# A minibinder against a Roseivirga N-acetyltransferase domain

The target is an N-acetyltransferase domain-containing protein from Roseivirga, and the chain shown may be just one domain of it.

Target sequence: MITITKASAEDYAEIHQMILDFATFQKTPEKVSITLEDMKANIDDFKSLIIRDGEQAVGFATYYFGFSSWSGRHLFLDDLYLETDYRRQGLGERIMDTLETIANDHKCKSMRWLVSKWNDPAIAFYKKRGAEIDQTELTCMLKLS

The binder is a 77-residue minibinder.

Starting binder: MITIRIDIEFSEQGYPKIDVTANADNLIIFVDVEKESINPPPVTITIEIDPDDDVTEYEYEFEFPGGLRVRVPVRIN

Predicted starting complex, target first:
């Protein structure tokens, strides 16, 4: 039995560990600067889903809400992670359906996320769902200390 | 018949603790909780599904005192 729930503070330790594991698998663990205490202190801004098989956490999704001056409220999907054994079983599509439900409940006009330009399987998955890939604008990031 | 039990309680800060049990393993269950009060009383929800061969998706909605609403989309995989 798979459950999807909006995470509470009691889930954050497991979610934080999965974030660290995911970054380690991608060989970029140093890019994770958020702490468990940061997650607990920012619960209004840091939203997440936890996916469980029984009691075992097997995935997560992180998201936040924004407002574009041109297109209105949106849900931004930050990360979506599933353990290897739970991939290619339609669970990714179900998590996206869940995020759409959340977005609609919050009166969002769109969902937004980033995909690596070279991740053809992910791009195909998102296009099949009806997402548009914007190739005309770049994301800029200025690190603040 | 599929039986799902959902137990929900709230911390002093208002965070839900959700425990889900069922007599079937082929379920994907979203438990979506909204509330108006900080600490609504705990609730127990029982859902009984008599599955139809052609229907794989079910949605249930429950309302309780304190503006507590619980929506439960269920997929039978």

The site includes the target's N-terminal strand (Ile2 to Lys6), a short helical stretch at Ala9 and Glu10, and a helix running through Leu91, Arg94, Thr98, Ile102 and Asp105. The binder's third strand pairs with the target's strand through backbone hydrogen bonds, while its second and sixth strands add side-chain contacts.

All structures here are models, so every effect on binding is a prediction and not a measurement. Each mutant is compared with the parent, meaning the best design up to that point.

## The binder's third strand

F30M is predicted to bind more weakly than the starting design. The binder's Phe30 rests against target Ile4, Thr98 and Ile102, where strand meets helix, but the methionine mutant cannot be placed reliably on the target. Methionine is also hydrophobic, so the ring's shape and rigidity probably matter. Phe30 stays.

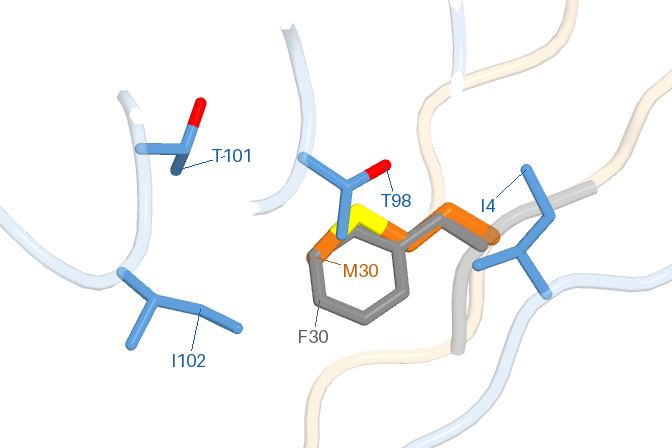
F30M near target Ile4, Thr98, Thr101 and Ile102, with the old side chain gray, the new one orange and target residues blue. Dashes in these pictures mark polar contacts in a single prediction; some don't hold up in repeat predictions, and the text doesn't count them.

With D32F, the modelled interaction gets much weaker. Binder Asp32 forms a salt bridge with target Lys6, though it also lies near the like-charged Asp105. The mutant has no dependable binding pose. Losing the bridge and adding bulk at a charged spot could both contribute, and the aspartate is retained.

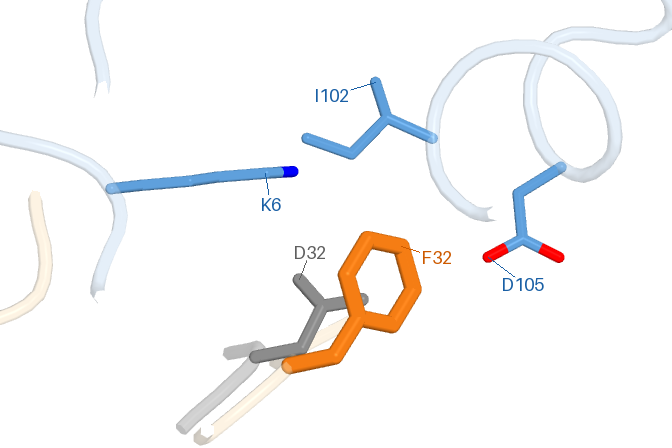
D32F with target Lys6, Ile102 and Asp105.

E34D ranks about level with the parent and is not adopted. The binder's Glu34 also sits near target Asp105, whereas the shorter aspartate makes no lasting contact. Any repulsion between these acids seems to cost little.

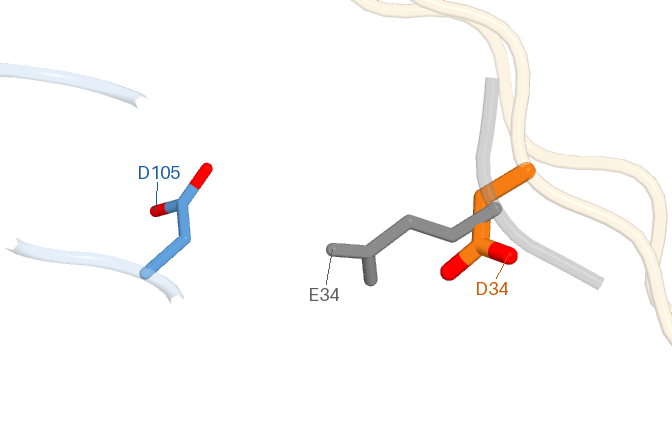
E34D with target Asp105.

F30L is a much poorer predicted binder. Phenylalanine's packing against target Ile4, Thr98 and Ile102 gives way to an uncertain pose. Leucine is smaller and branched, and may be unable to cover the same surface.

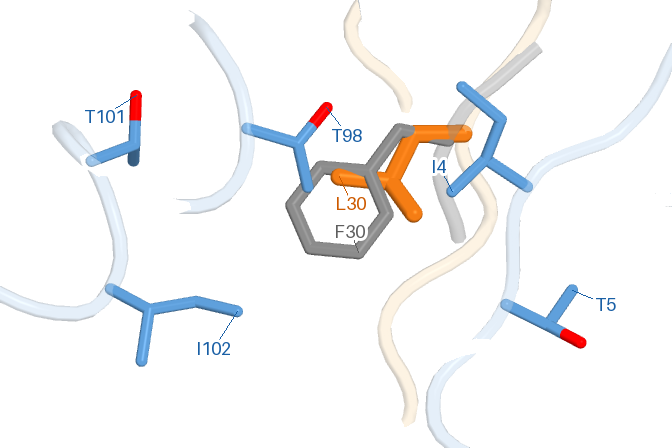
F30L with target Ile4, Thr5, Thr98, Thr101 and Ile102.

F30H ranks far lower than the parent, and its position on the target is again unresolved. Histidine keeps a flat ring, but a smaller, polar one, which plausibly suits the two target isoleucines poorly.

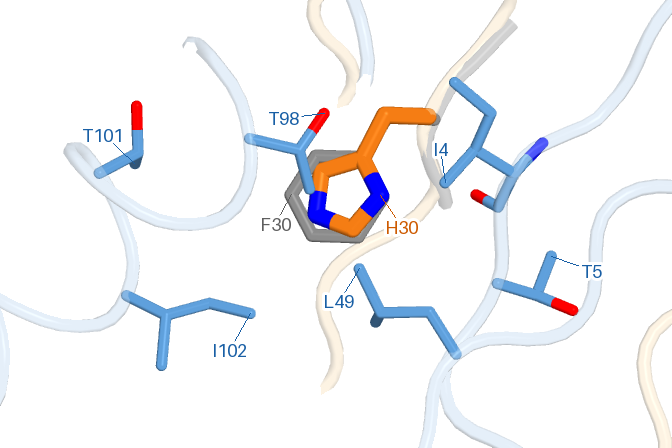
F30H with target Ile4, Thr5, Leu49, Thr98, Thr101 and Ile102.

F30W is predicted to bind far more weakly, also without a trustworthy pose. Tryptophan is aromatic and largely nonpolar, but may be too big for the space. Together these substitutions suggest a close fit to phenylalanine, which the parent keeps.

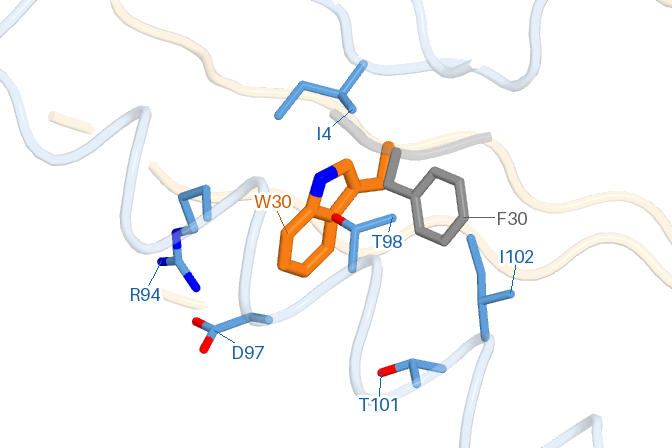
F30W with target Ile4, Arg94, Asp97, Thr98, Thr101 and Ile102.

## The strand pairing and its flanks

K17Y leaves predicted binding essentially unchanged. Lys17, on the binder's second strand, has no stable contact with the target, and tyrosine only grazes target Glu10. Elsewhere, binder Arg75 comes near the like charge of target Arg94. The ring appears to add little and is not kept.

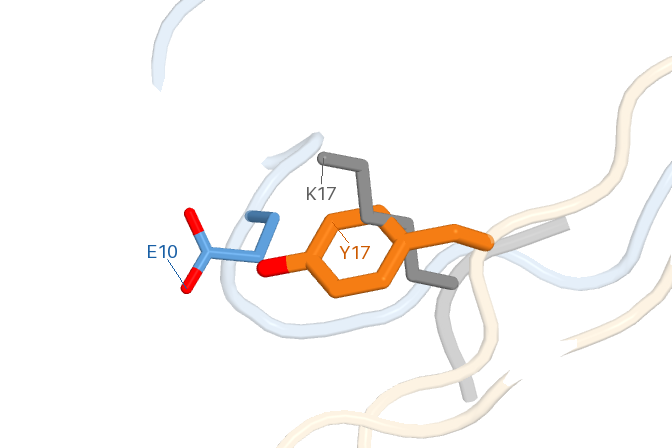
K17Y with target Glu10.

I29W is far inferior by the score. Binder Ile29 lies at the heart of the strand pairing, its backbone hydrogen-bonded to target Ile2 and Ile4 and its side chain against Met1. No convincing pose emerges with tryptophan, whose bulk may keep the strands from closing together. The parent stands.

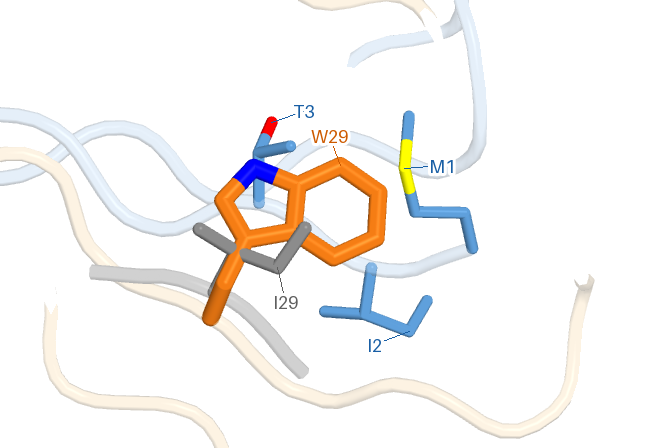
I29W, laid onto the parent's pose, with target Met1, Ile2 and Thr3.

R75Y is predicted to bind more tightly and becomes the parent. On the binder's sixth strand, both the old arginine and the new tyrosine lie against target Arg94. The likely advantage is that tyrosine keeps this packing without bringing two positive charges together. Aromatic rings also make good partners for arginine side chains.

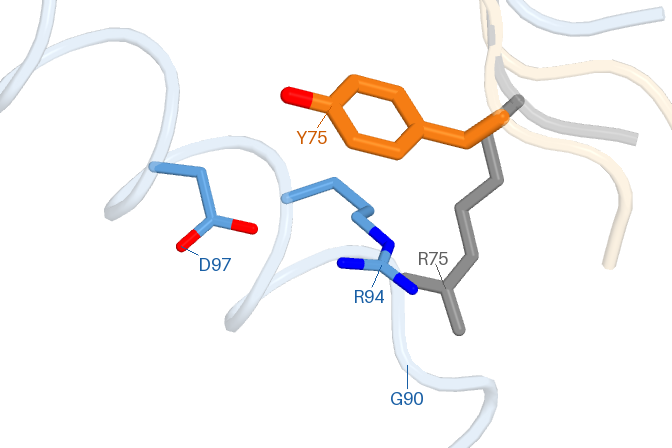
R75Y with target Gly90, Arg94 and Asp97.

T21Y ranks much the same as its new parent and is set aside. Thr21, on the binder's second strand, just brushes target Met1, and tyrosine finds no consistent partner. Binder Ile18 also loses its contact with target Thr5, at no evident cost.

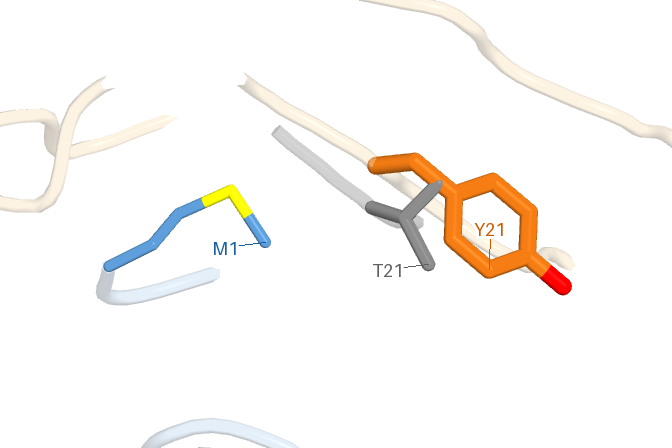
T21Y with target Met1.

With I29L, the modelled interaction gets stronger, and the mutation is carried forward. Like isoleucine, the binder's Leu29 touches target Met1 and makes backbone hydrogen bonds to Ile2 and Ile4. The unchanged contacts do not explain the gain. Moving the branch point while keeping the same size may simply give a more comfortable fit.

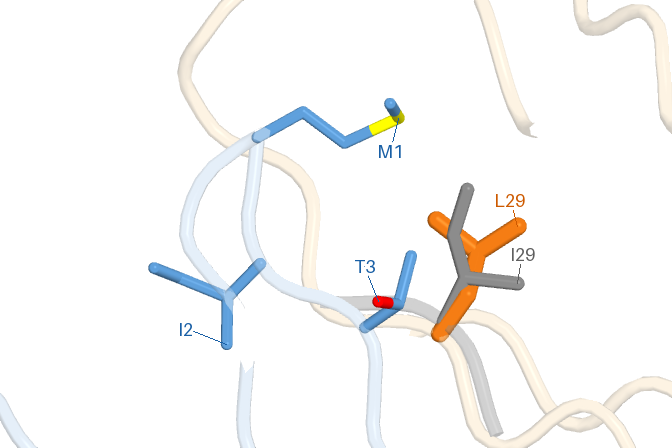
I29L with target Met1, Ile2 and Thr3.

L27R is a far poorer predicted binder and is dropped. Arginine keeps the backbone hydrogen bond from binder position 27 to target Ile2 and adds packing against Met1. Binder Leu29, Phe30 and Tyr75 also pick up target Thr3, Thr5 and Asp97, respectively.

However, binder Val20 loses its packing with target Met1, and the hydrogen bonds from binder Asp25 to Met1 and from binder Asn77 to the backbone of target Gln89 disappear. A charged side chain may unsettle the nonpolar surroundings of Met1. New contacts alone are no guarantee of a better design.

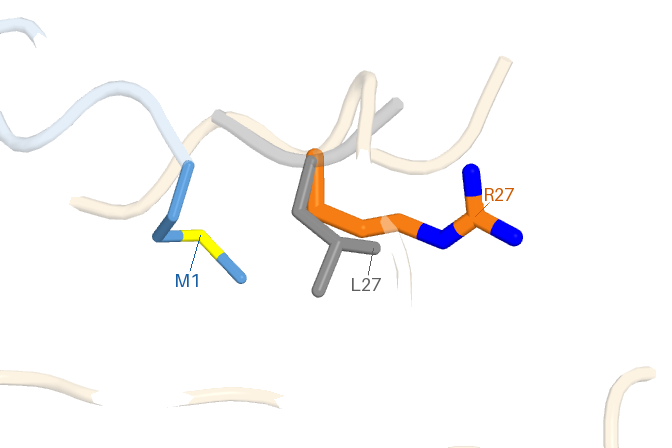
L27R with target Met1.

## The hydrophobic patch and the surrounding surface

F30P ranks far below the parent, where binder Phe30 reaches target Ile4, Lys6, Thr98 and Ile102. Proline touches only Ile4, leaving the helix side of the patch uncovered. It also lacks a backbone NH and tends to distort strands. A like-charge approach between binder Glu57 and target Asp97 disappears, but evidently cannot compensate, so Phe30 remains.

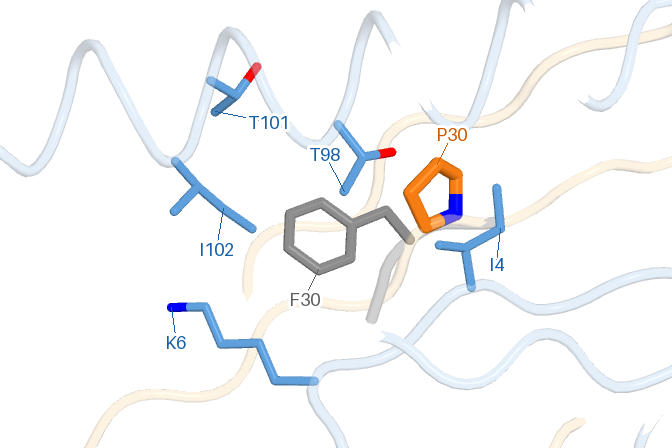
F30P with target Ile4, Lys6, Thr98, Thr101 and Ile102.

K17R is a better predicted binder and takes over as parent. Where the binder's lysine has no settled partner, arginine forms a salt bridge with target Glu10. Its longer reach and broad guanidinium group probably allow a pairing that neither lysine nor tyrosine achieves.

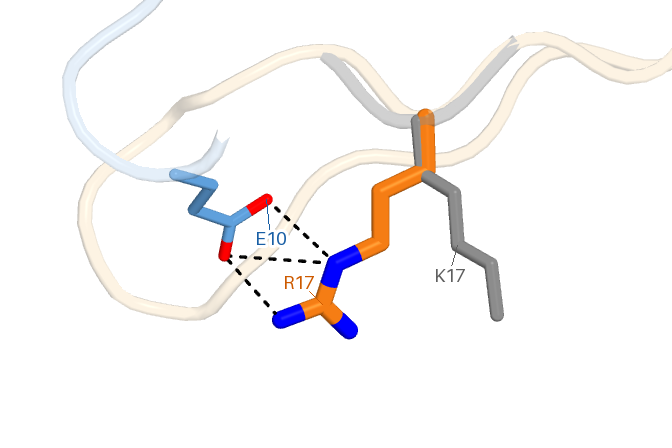
K17R with target Glu10.

P40L makes no real difference to the ranking and is left out. This binder loop position has no persistent contact with the target as either proline or leucine, so the new hydrophobic side chain has no target surface to cover.

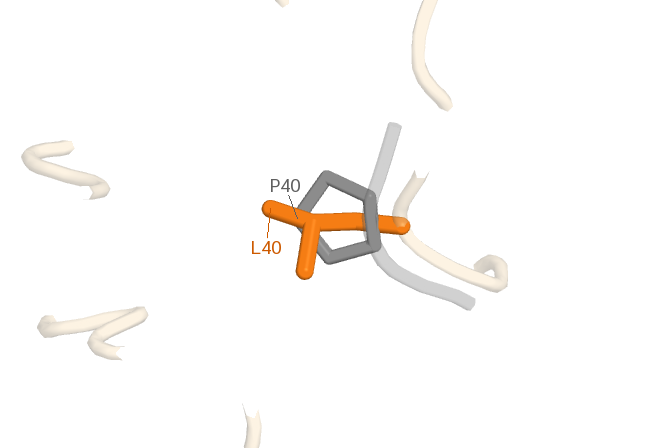
P40L, with no target residue close enough to be drawn.

I28A is predicted to bind more weakly. The binder's Ile28 nestles among target Ile2, Ile4, Leu91 and Arg94, while alanine reaches only Ile2 and Arg94. Binder Asp25 also loses its backbone bond to target Met1. New packing by binder Leu27, Phe30 and Tyr75, against target Met1, Thr5 and Asp97 respectively, apparently cannot make up for the underfilled pocket. Ile28 is retained.

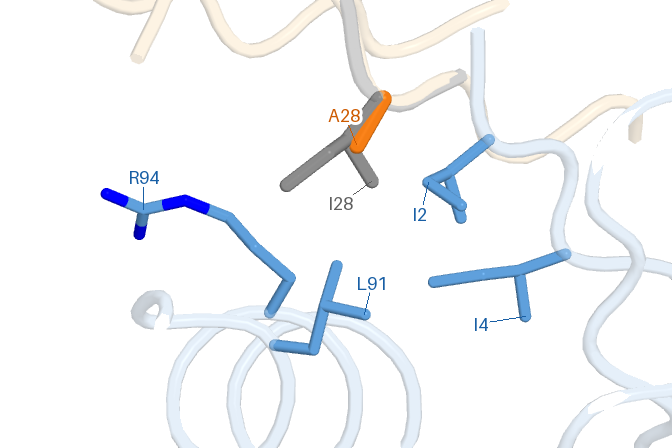
I28A with target Ile2, Ile4, Leu91 and Arg94.

P73L is superior by the score and joins the parent. Pro73, on the binder's sixth strand, makes no regular target contact, whereas leucine reaches Thr101 on the target helix. Binder Tyr75 now lies against target Asp97 and hydrogen-bonds to Thr98, and binder Leu27 meets target Met1.

The mutant gives up the backbone bond from binder Asp25 to Met1 and the salt bridge from binder Glu57 to target Arg94. The gain may come from leucine's own packing, from freeing the strand of a proline, or from both.

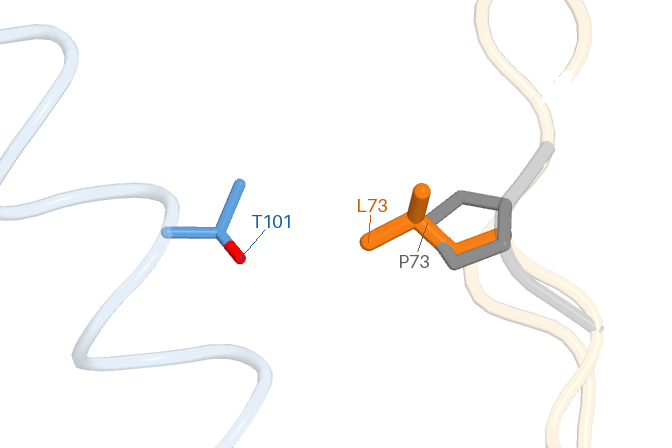
P73L with target Thr101.

L27M scores on a par with the parent, which keeps its leucine. Either binder side chain rests against target Met1. Since methionine is long and flexible yet tolerated, arginine's poor showing here probably owes more to its charged end than to flexibility.

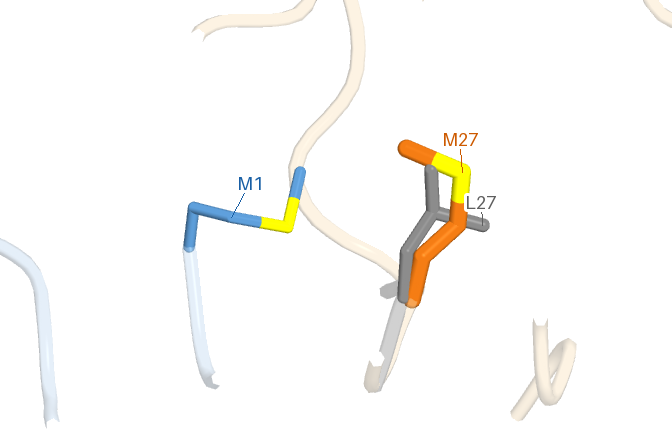
L27M with target Met1.

## What this target wants from a binder

The best design is K17R+I29L+P73L+R75Y. It ranks far higher than the starting design, and its interface is modelled with confidence.

Final binder: MITIRIDIEFSEQGYPRIDVTANADNLILFVDVEKESINPPPVTITIEIDPDDDVTEYEYEFEFPGGLRVRVLVYIN

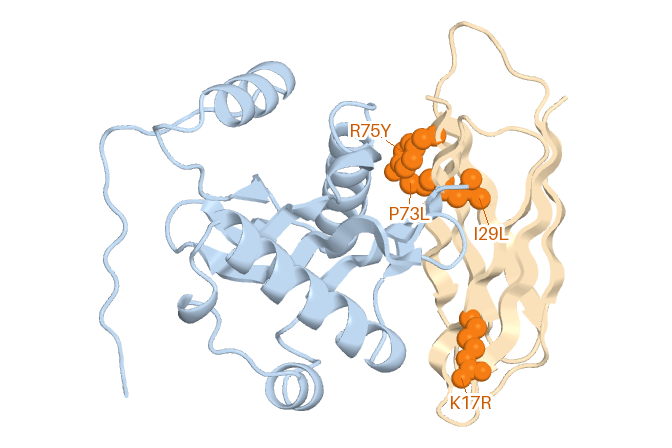
The final complex, with the target pale blue, the binder pale orange and the side chains that differ from the start as orange spheres.

The predictions favor a binder strand paired with the target's N-terminal strand, with the backbones of binder Leu29 and Val31 bonded to target Ile2 and Ile4. Its side chains need the right size and shape: phenylalanine at 30 against target Ile4, Thr98 and Ile102, isoleucine at 28 reaching target Ile4 and Leu91, and leucine at 29 against target Met1. Position 27 accepts leucine or methionine.

Along the target helix, the models prefer binder Leu73 against Thr101 and a neutral aromatic, Tyr75, against Arg94. Around this core, they favor binder Arg17 opposite target Glu10 and keeping binder Asp32 opposite target Lys6. Binder Arg71 pairs with target Asp105, though no mutant tests its contribution.

The predictions argue against replacing Phe30, shrinking Ile28, putting a bulky ring at 29 or 32, or placing arginine at 27 or 75. The changes tried at binder positions 21, 34 and 40, which make no steady contact with the target, bring no predicted benefit.